Editing a nanobody against an Acetobacteraceae response regulator

The target was a response regulator from Acetobacteraceae, or possibly one domain of it: MANHGSNTGHRPLKVLVVEDELLIADYLGQVIEDAGHEVAGIAPTVAAALRILDGETVDLVSLDVKLPGGADGVDLAGMLRARGGPPFLFVTGSGDPAFRARCEATGPLAILQKPVSPSALTAVLASAARGAERQEESGPSGSPPRDACG

The starting binder was a nanobody of 124 residues: QVQLQESGGGLEQAGDSLRLSCAASGLTVEFHSMGWFRQAPGKEREFVAYINALDGSTYYTNSVKGRFTISRDNAKNTVYLQMNSLKPEDTAVYYCARARFFTGVVVPEGYRYWGQGTQVTVSS

Predicted starting complex, target first:
Amino acid sequence: MANHGSNTGHRPLKVLVVEDELLIADYLGQVIEDAGHEVAGIAPTVAAALRILDGETVDLVSLDVKLPGGADGVDLAGMLRARGGPPFLFVTGSGDPAFRARCEATGPLAILQKPVSPSALTAVLASAARGAERQEESGPSGSPPRDACG
Amino acid sequence: QVQLQESGGGLEQAGDSLRLSCAASGLTVEFHSMGWFRQAPGKEREFVAYINALDGSTYYTNSVKGRFTISRDNAKNTVYLQMNSLKPEDTAVYYCARARFFTGVVVPEGYRYWGQGTQVTVSS
């Protein structure tokens, strides 16, 4: 019975979860699937994330910032921007302002604090799904012409 | 839409070999942990084997270790269960399934999508 949140009046997003803590990754995956979207995969490292991105269509990436190995989630966000990859959000346990500034500089859709609220993640997913739908509708140029104050 | 389709079941003699296939569509088998379960008549569905997402490491229930091998062919998007040295106790409907995530992969509750099953019957 698929009666959980159906904020997806459109095709499901394929979401990649980049997270090395398995219980958190499972939790995030469950929220995504309950919201009517698909998990493209769960990647515990930047290298695993890149493998999935190379082999699968991914519509959105959820990035934990602290990951094992040499590259972290902010590094991966930079790679996504550089290669024109999908939009992303951060999931983080850190409240450090310098760390937050680093994340914001990459242009994420959101930065969510652990423990992640299901309603907060679901809202980001819904916003991402509406953004994807507008891009599919908009012909060659979809940018709004007015600058945003602020 | 995710679909898993098992095939390759049949009637075998004890000691024979058989390979089951699980063709997947709507998901990429390399990027998910995939498992085989079986259910004998009147019994609960029990774990047989799984293969982890990406690195392909495997785990087996004790009664099949050394006899069964789970593998995948990423180009065909298919998971296999090679069953050697079959015993009458292996008689069951065999199910392929996609794990939700990385945890709980040895219980049915850890799996989200299931195939319809393929019958394996082993006579003595």

The site spanned helix, strand and loop, with hydrophobic patches set among charged side chains. Residues are numbered sequentially along each chain, not by an antibody scheme. The nanobody's CDR1 lay against the target helix carrying Arg51 and Ile52 and reached Glu56 just beyond it, while CDR2 also touched Ile52. In CDR3, Phe101 and Phe102 covered a surface that included target Leu22, Gly29, Val39 and Ile42. Nearby, binder Thr103 hydrogen-bonded to target Asp26, and binder Arg98, Arg100 and Arg112 paired with target Glu33.

Every structure and outcome here was predicted by a model, and none was tested experimentally. Each variant was made from, and compared with, the best design so far, called the baseline.

1. Changing tyrosine 113 to glutamate in CDR3 gave a far poorer predicted binder. The tyrosine had only grazed target Glu38, and the variant could not be placed reliably on the target. A carboxylate beside Glu38 may have been repelled, or the ring may have been supporting the base of the loop. The starting design remained the baseline.

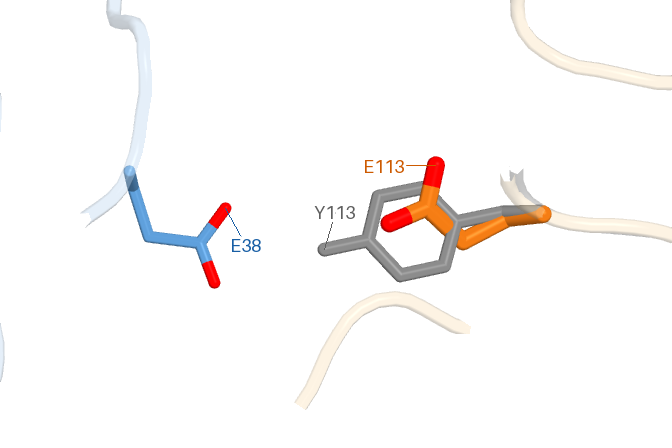
Tyrosine 113 to glutamate near target Glu38, with the variant laid onto the earlier pose, the old side chain in gray, the new one in orange and the target in blue. Only one of the repeated predictions is pictured each time, with dashes for its possible hydrogen bonds; only those that persist from model to model count as bonds in the text.

2. With phenylalanine 31 changed to leucine in CDR1, the variant scored above the baseline. The ring had rested against target Arg51, Ile52, Gly55 and Glu56, whereas leucine kept only Arg51 and Ile52. Binder His32 now packed against Glu56 and hydrogen-bonded to it, while binder Thr28 lost its bond there. In CDR3, Arg98 traded its salt bridge with target Glu33 for a hydrogen bond to the backbone of target Val39, and Arg112 stopped packing against Glu33. The smaller side chain apparently let the nanobody settle differently. Leu31 was carried forward.

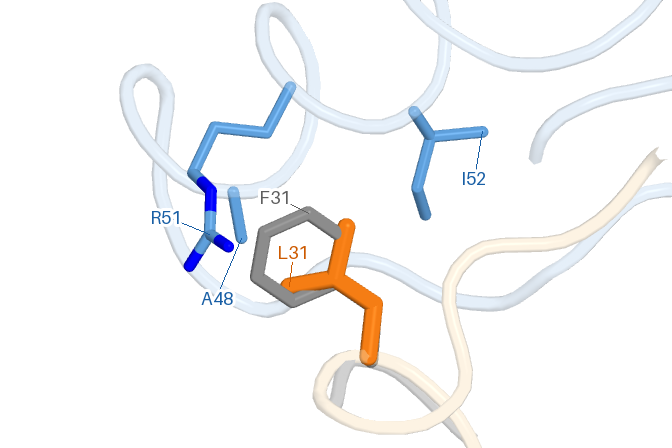
Phenylalanine 31 to leucine beside target Ala48, Arg51 and Ile52, with the old binder laid onto the new pose.

3. Leucine 54 to phenylalanine, in CDR2, was predicted to improve binding. In the baseline pose the leucine lay against target Leu22 and Pro44, and the phenylalanine instead met Pro44 and Ala48. A flat aromatic face suits a proline ring and an alanine methyl group, which plausibly accounted for the gain. This variant became the baseline.

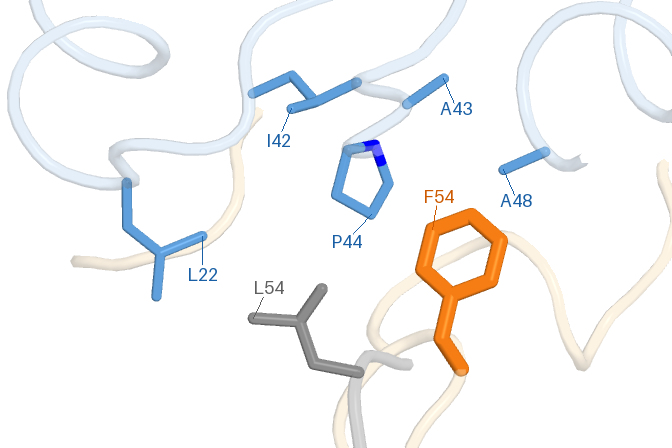
Leucine 54 to phenylalanine among target Leu22, Ile42, Ala43, Pro44 and Ala48.

4. Glutamate 30 to aspartate and serine 33 to leucine, both in CDR1, together scored below the baseline. The shorter acid kept the salt bridge with target Arg51, and neither serine nor leucine at position 33 made a consistent contact with the target. The contacts therefore did not explain the loss, and the pair was dropped.

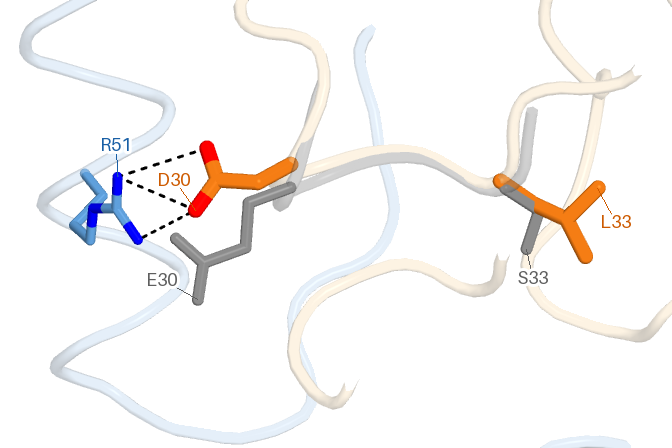
Glutamate 30 to aspartate and serine 33 to leucine, shown with target Arg51.

5. Combining glycine 26 to arginine with histidine 32 to threonine, again in CDR1, was predicted to impair binding severely. Gly26 had merely brushed target Glu56, but His32 had both packed against it and hydrogen-bonded to it. No dependable pose emerged for the variant. Threonine may have been too short to replace the histidine, or losing glycine may have strained the loop. Neither edit was kept.

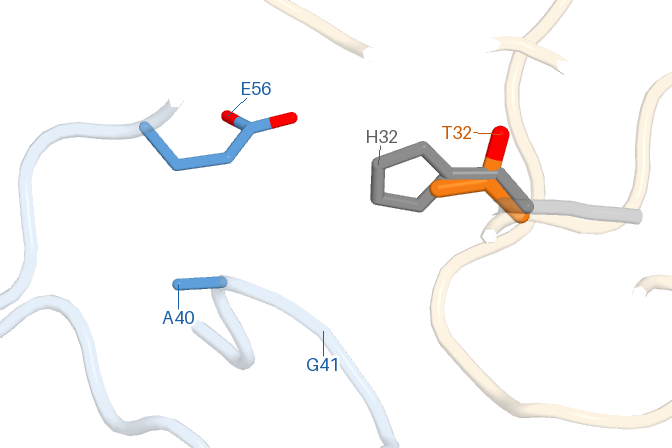
Histidine 32 to threonine near target Ala40, Gly41 and Glu56.

6. Glutamate 30 to aspartate, this time with leucine 31 to methionine, made a better predicted binder. Asp30 held the salt bridge with target Arg51, while Met31 kept the packing against Arg51 and Ile52 and extended it to target Ala48. Methionine is long and flexible, so it may have followed the helix surface more closely, although the effects of the edits were not separated. Both entered the baseline. Since aspartate was tolerated here, Leu33 became the likelier source of the loss in variant 4.

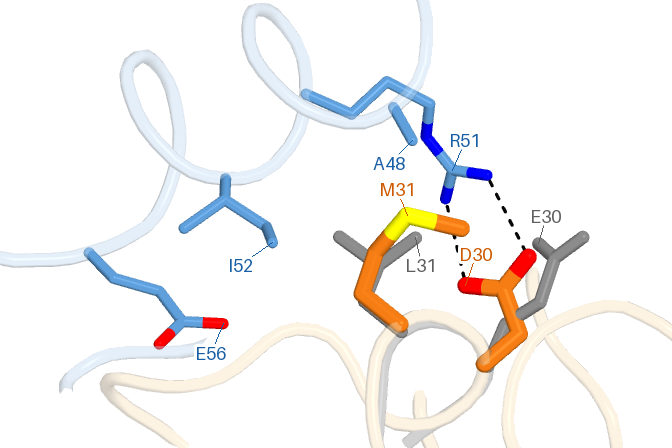
Leucine 31 to methionine and glutamate 30 to aspartate, with target Ala48, Arg51, Ile52 and Glu56.

7. Returning phenylalanine 54 to leucine gave a variant that scored far below the baseline. The edit removed the ring that had covered target Pro44 and Ala48, and the nanobody's position became uncertain. This agreed in direction with variant 3. Leucine had supported a pose in earlier designs, however, so the edited CDR1 may have left the interface more dependent on the ring. Phe54 stayed.

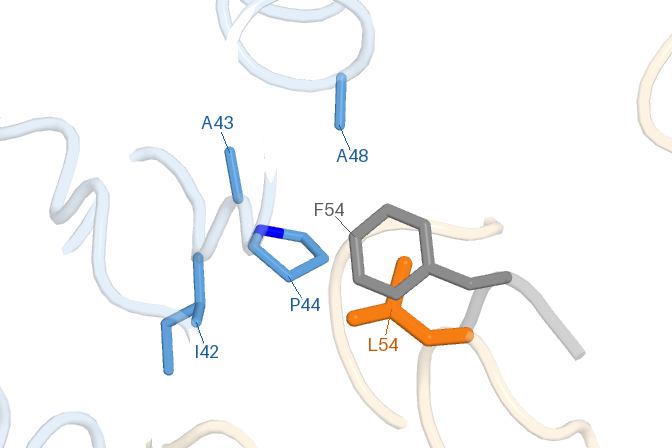
Phenylalanine 54 to leucine beside target Ile42, Ala43, Pro44 and Ala48.

8. Phenylalanine 54 to valine also produced a much poorer predicted binder, with no trustworthy pose. Valine is hydrophobic, but it is short and branches next to the backbone, so it probably could not span target Pro44 and Ala48 as the ring had. The baseline was unchanged.

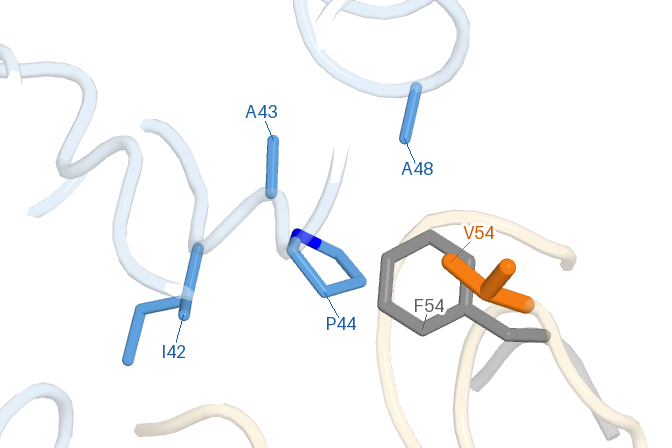
Phenylalanine 54 to valine beside target Ile42, Ala43, Pro44 and Ala48.

9. In CDR3, arginine 112 to tyrosine was predicted to impair binding greatly. The arginine, originally paired with target Glu33, by now lay against target Glu38 and formed a salt bridge with it. The variant had no well-defined placement. Tyrosine offers bulk and a hydroxyl but no positive charge, which suggested that charge mattered along this acidic edge. Arg112 was retained.

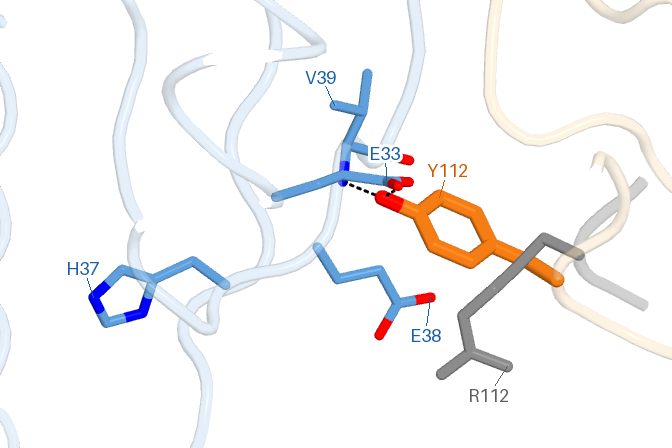
Arginine 112 to tyrosine near target Glu33, His37, Glu38 and Val39.

10. A variant carrying aspartate 30 to phenylalanine in CDR1 and phenylalanine 102 to tyrosine in CDR3 scored far below the baseline. Asp30 had paired with target Arg51, while Phe102 had leaned on target Leu22 and hydrogen-bonded through its backbone to target Asp26. One edit removed a charge, and the other added a hydroxyl near a hydrophobic patch. Either could have explained why no reliable pose was found, and both were discarded.

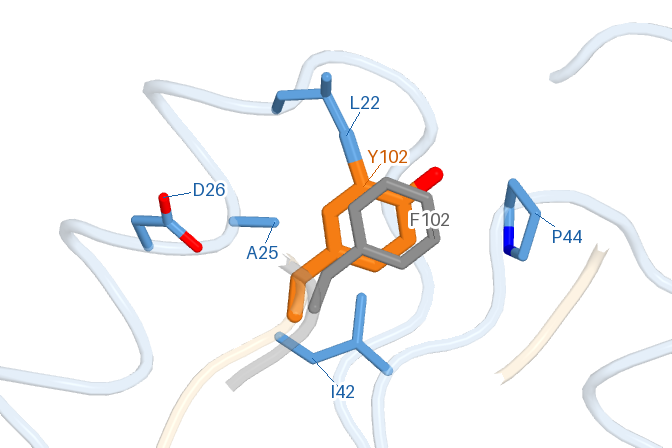
Phenylalanine 102 to tyrosine among target Leu22, Ala25, Asp26, Ile42 and Pro44.

11. Methionine 31 to serine, together with phenylalanine 54 to isoleucine, yielded a far poorer predicted binder. Between them, the old side chains had covered target Pro44, Ala48, Arg51 and Ile52. The new contacts could not be read with confidence, but the smaller replacements probably left much of that patch bare. The result matched the other aliphatic residues tried at position 54, so it said little about serine alone. The baseline stood.

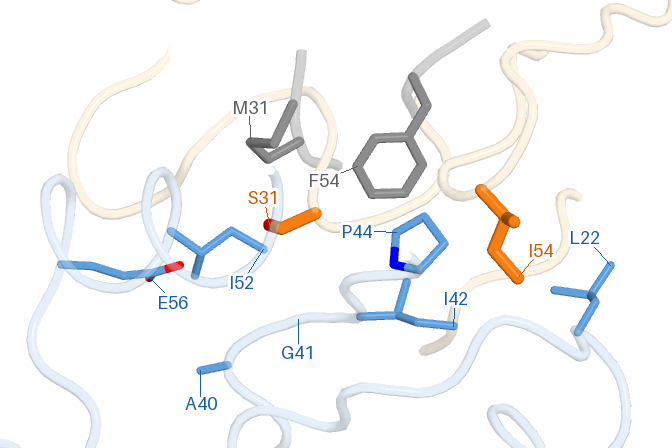
Methionine 31 to serine and phenylalanine 54 to isoleucine, with target residues including Leu22, Ile42, Pro44, Ile52 and Glu56.

12. Changing phenylalanine 101 to valine in CDR3 was predicted to impair binding sharply. The ring had nestled against Asp26, Gly29, Gln30 and Glu33 on a target helix and reached target Val39. Glycine leaves a hollow on a helix surface that a large ring can fill. Valine was presumably too small to do so, and the variant found no settled position. Phe101 was kept.

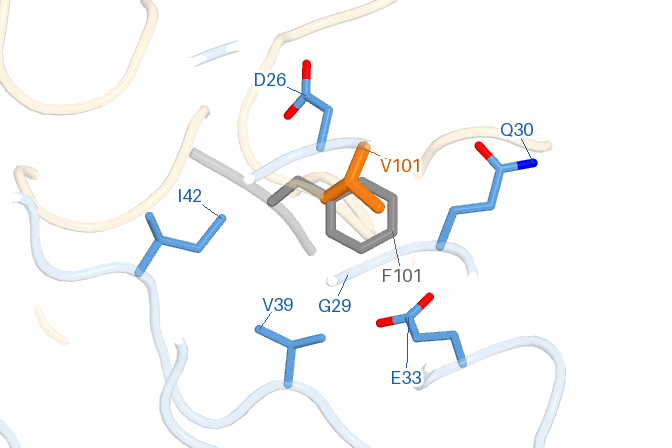
Phenylalanine 101 to valine among target Asp26, Gly29, Gln30, Glu33, Val39 and Ile42.

13. Aspartate 30 to asparagine scored far below the baseline. The amide is nearly the same size as the acid but cannot form a salt bridge with target Arg51, and the complex could no longer be modelled convincingly. Because shape changed so little, the result pointed to the negative charge as the important feature. Asp30 remained.

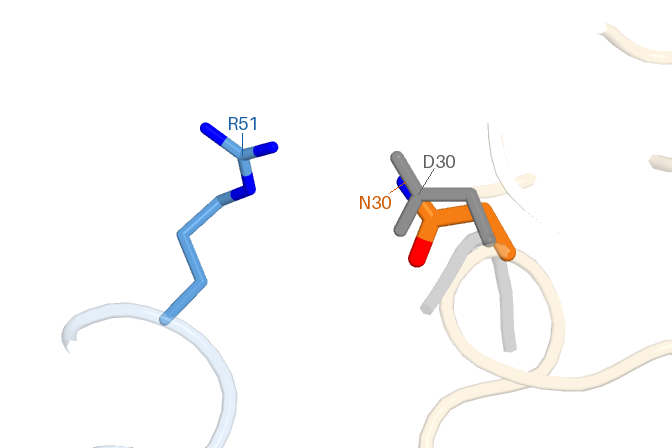
Aspartate 30 to asparagine opposite target Arg51.

14. With glycine 26 changed to histidine and methionine 31 to glutamine, the nanobody was a much poorer predicted binder. Gly26 had only skimmed target Gly55 and Glu56, whereas Met31 had lain along Ala48, Arg51 and Ile52. The variant's pose was unresolved. A polar amide may have suited that patch badly, but loss of the glycine, shared with variant 5, was also a possible cause. Neither edit went forward.

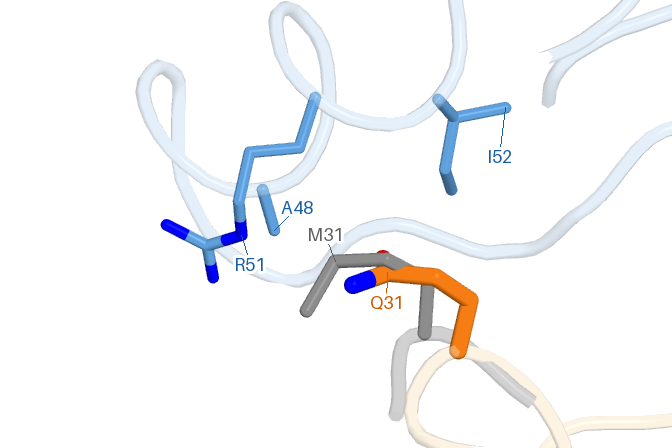
Methionine 31 to glutamine beside target Ala48, Arg51 and Ile52.

15. Methionine 31 to valine and phenylalanine 102 to glutamine were together predicted to impair binding. Val31 kept target Arg51 and Ile52 but no longer reached Ala48. Gln102 touched target Leu22 and Ile42 but lacked the backbone hydrogen bond to target Asp26, and binder Thr103 lost its bond to Asp26 as well. Binder Phe54, Arg100 and Phe101 gained contacts with target Ala43, Gln30 and Ile42, respectively, which apparently did not compensate. The loss could not be assigned to either edit, and the baseline was retained.

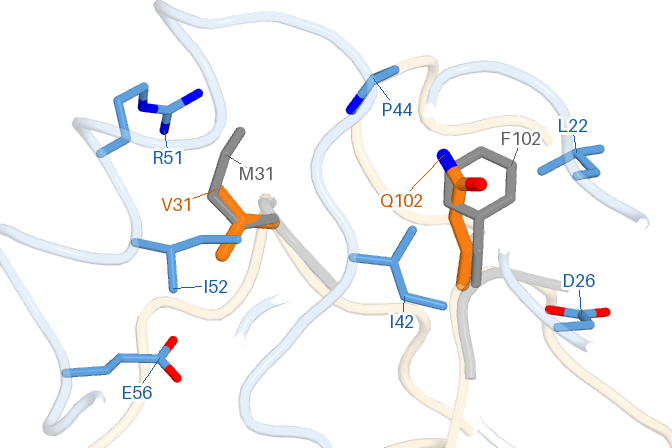
Methionine 31 to valine and phenylalanine 102 to glutamine, with target residues including Leu22, Asp26, Ile42, Arg51 and Ile52.

The best design overall was variant 6: QVQLQESGGGLEQAGDSLRLSCAASGLTVDMHSMGWFRQAPGKEREFVAYINAFDGSTYYTNSVKGRFTISRDNAKNTVYLQMNSLKPEDTAVYYCARARFFTGVVVPEGYRYWGQGTQVTVSS

It differed from the start by glutamate 30 to aspartate, phenylalanine 31 to methionine and leucine 54 to phenylalanine. It scored far above the starting design, and its interface was predicted with moderate confidence.

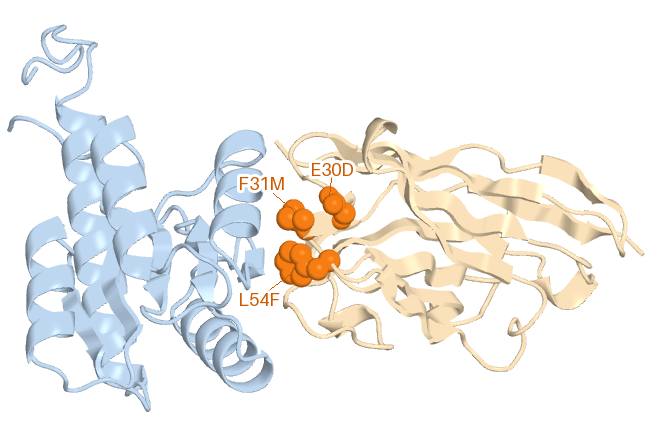
The whole final complex, with the target in pale blue, the binder in pale orange and the side chains that differ from the start as orange spheres.

Against this target, the predictions favored hydrophobic packing flanked by complementary charges. They preferred phenylalanine at binder position 54, over target Pro44 and Ala48, and at 101, over target Gly29. At 31 they favored a medium-sized, flexible hydrophobic residue against target Ile52, and they called for an acid at 30 facing target Arg51 and arginine at 112 facing target Glu38. Binder Gly26, His32 and Phe102 also seemed worth keeping, along with the hydrogen bonds from CDR3 to target Asp26, though that evidence came only from paired edits. The clearest things to avoid were smaller aliphatic residues at 54 or 101, loss of charge at 30 or 112, and an acid in place of Tyr113, which in the final model hydrogen-bonded to target Glu38.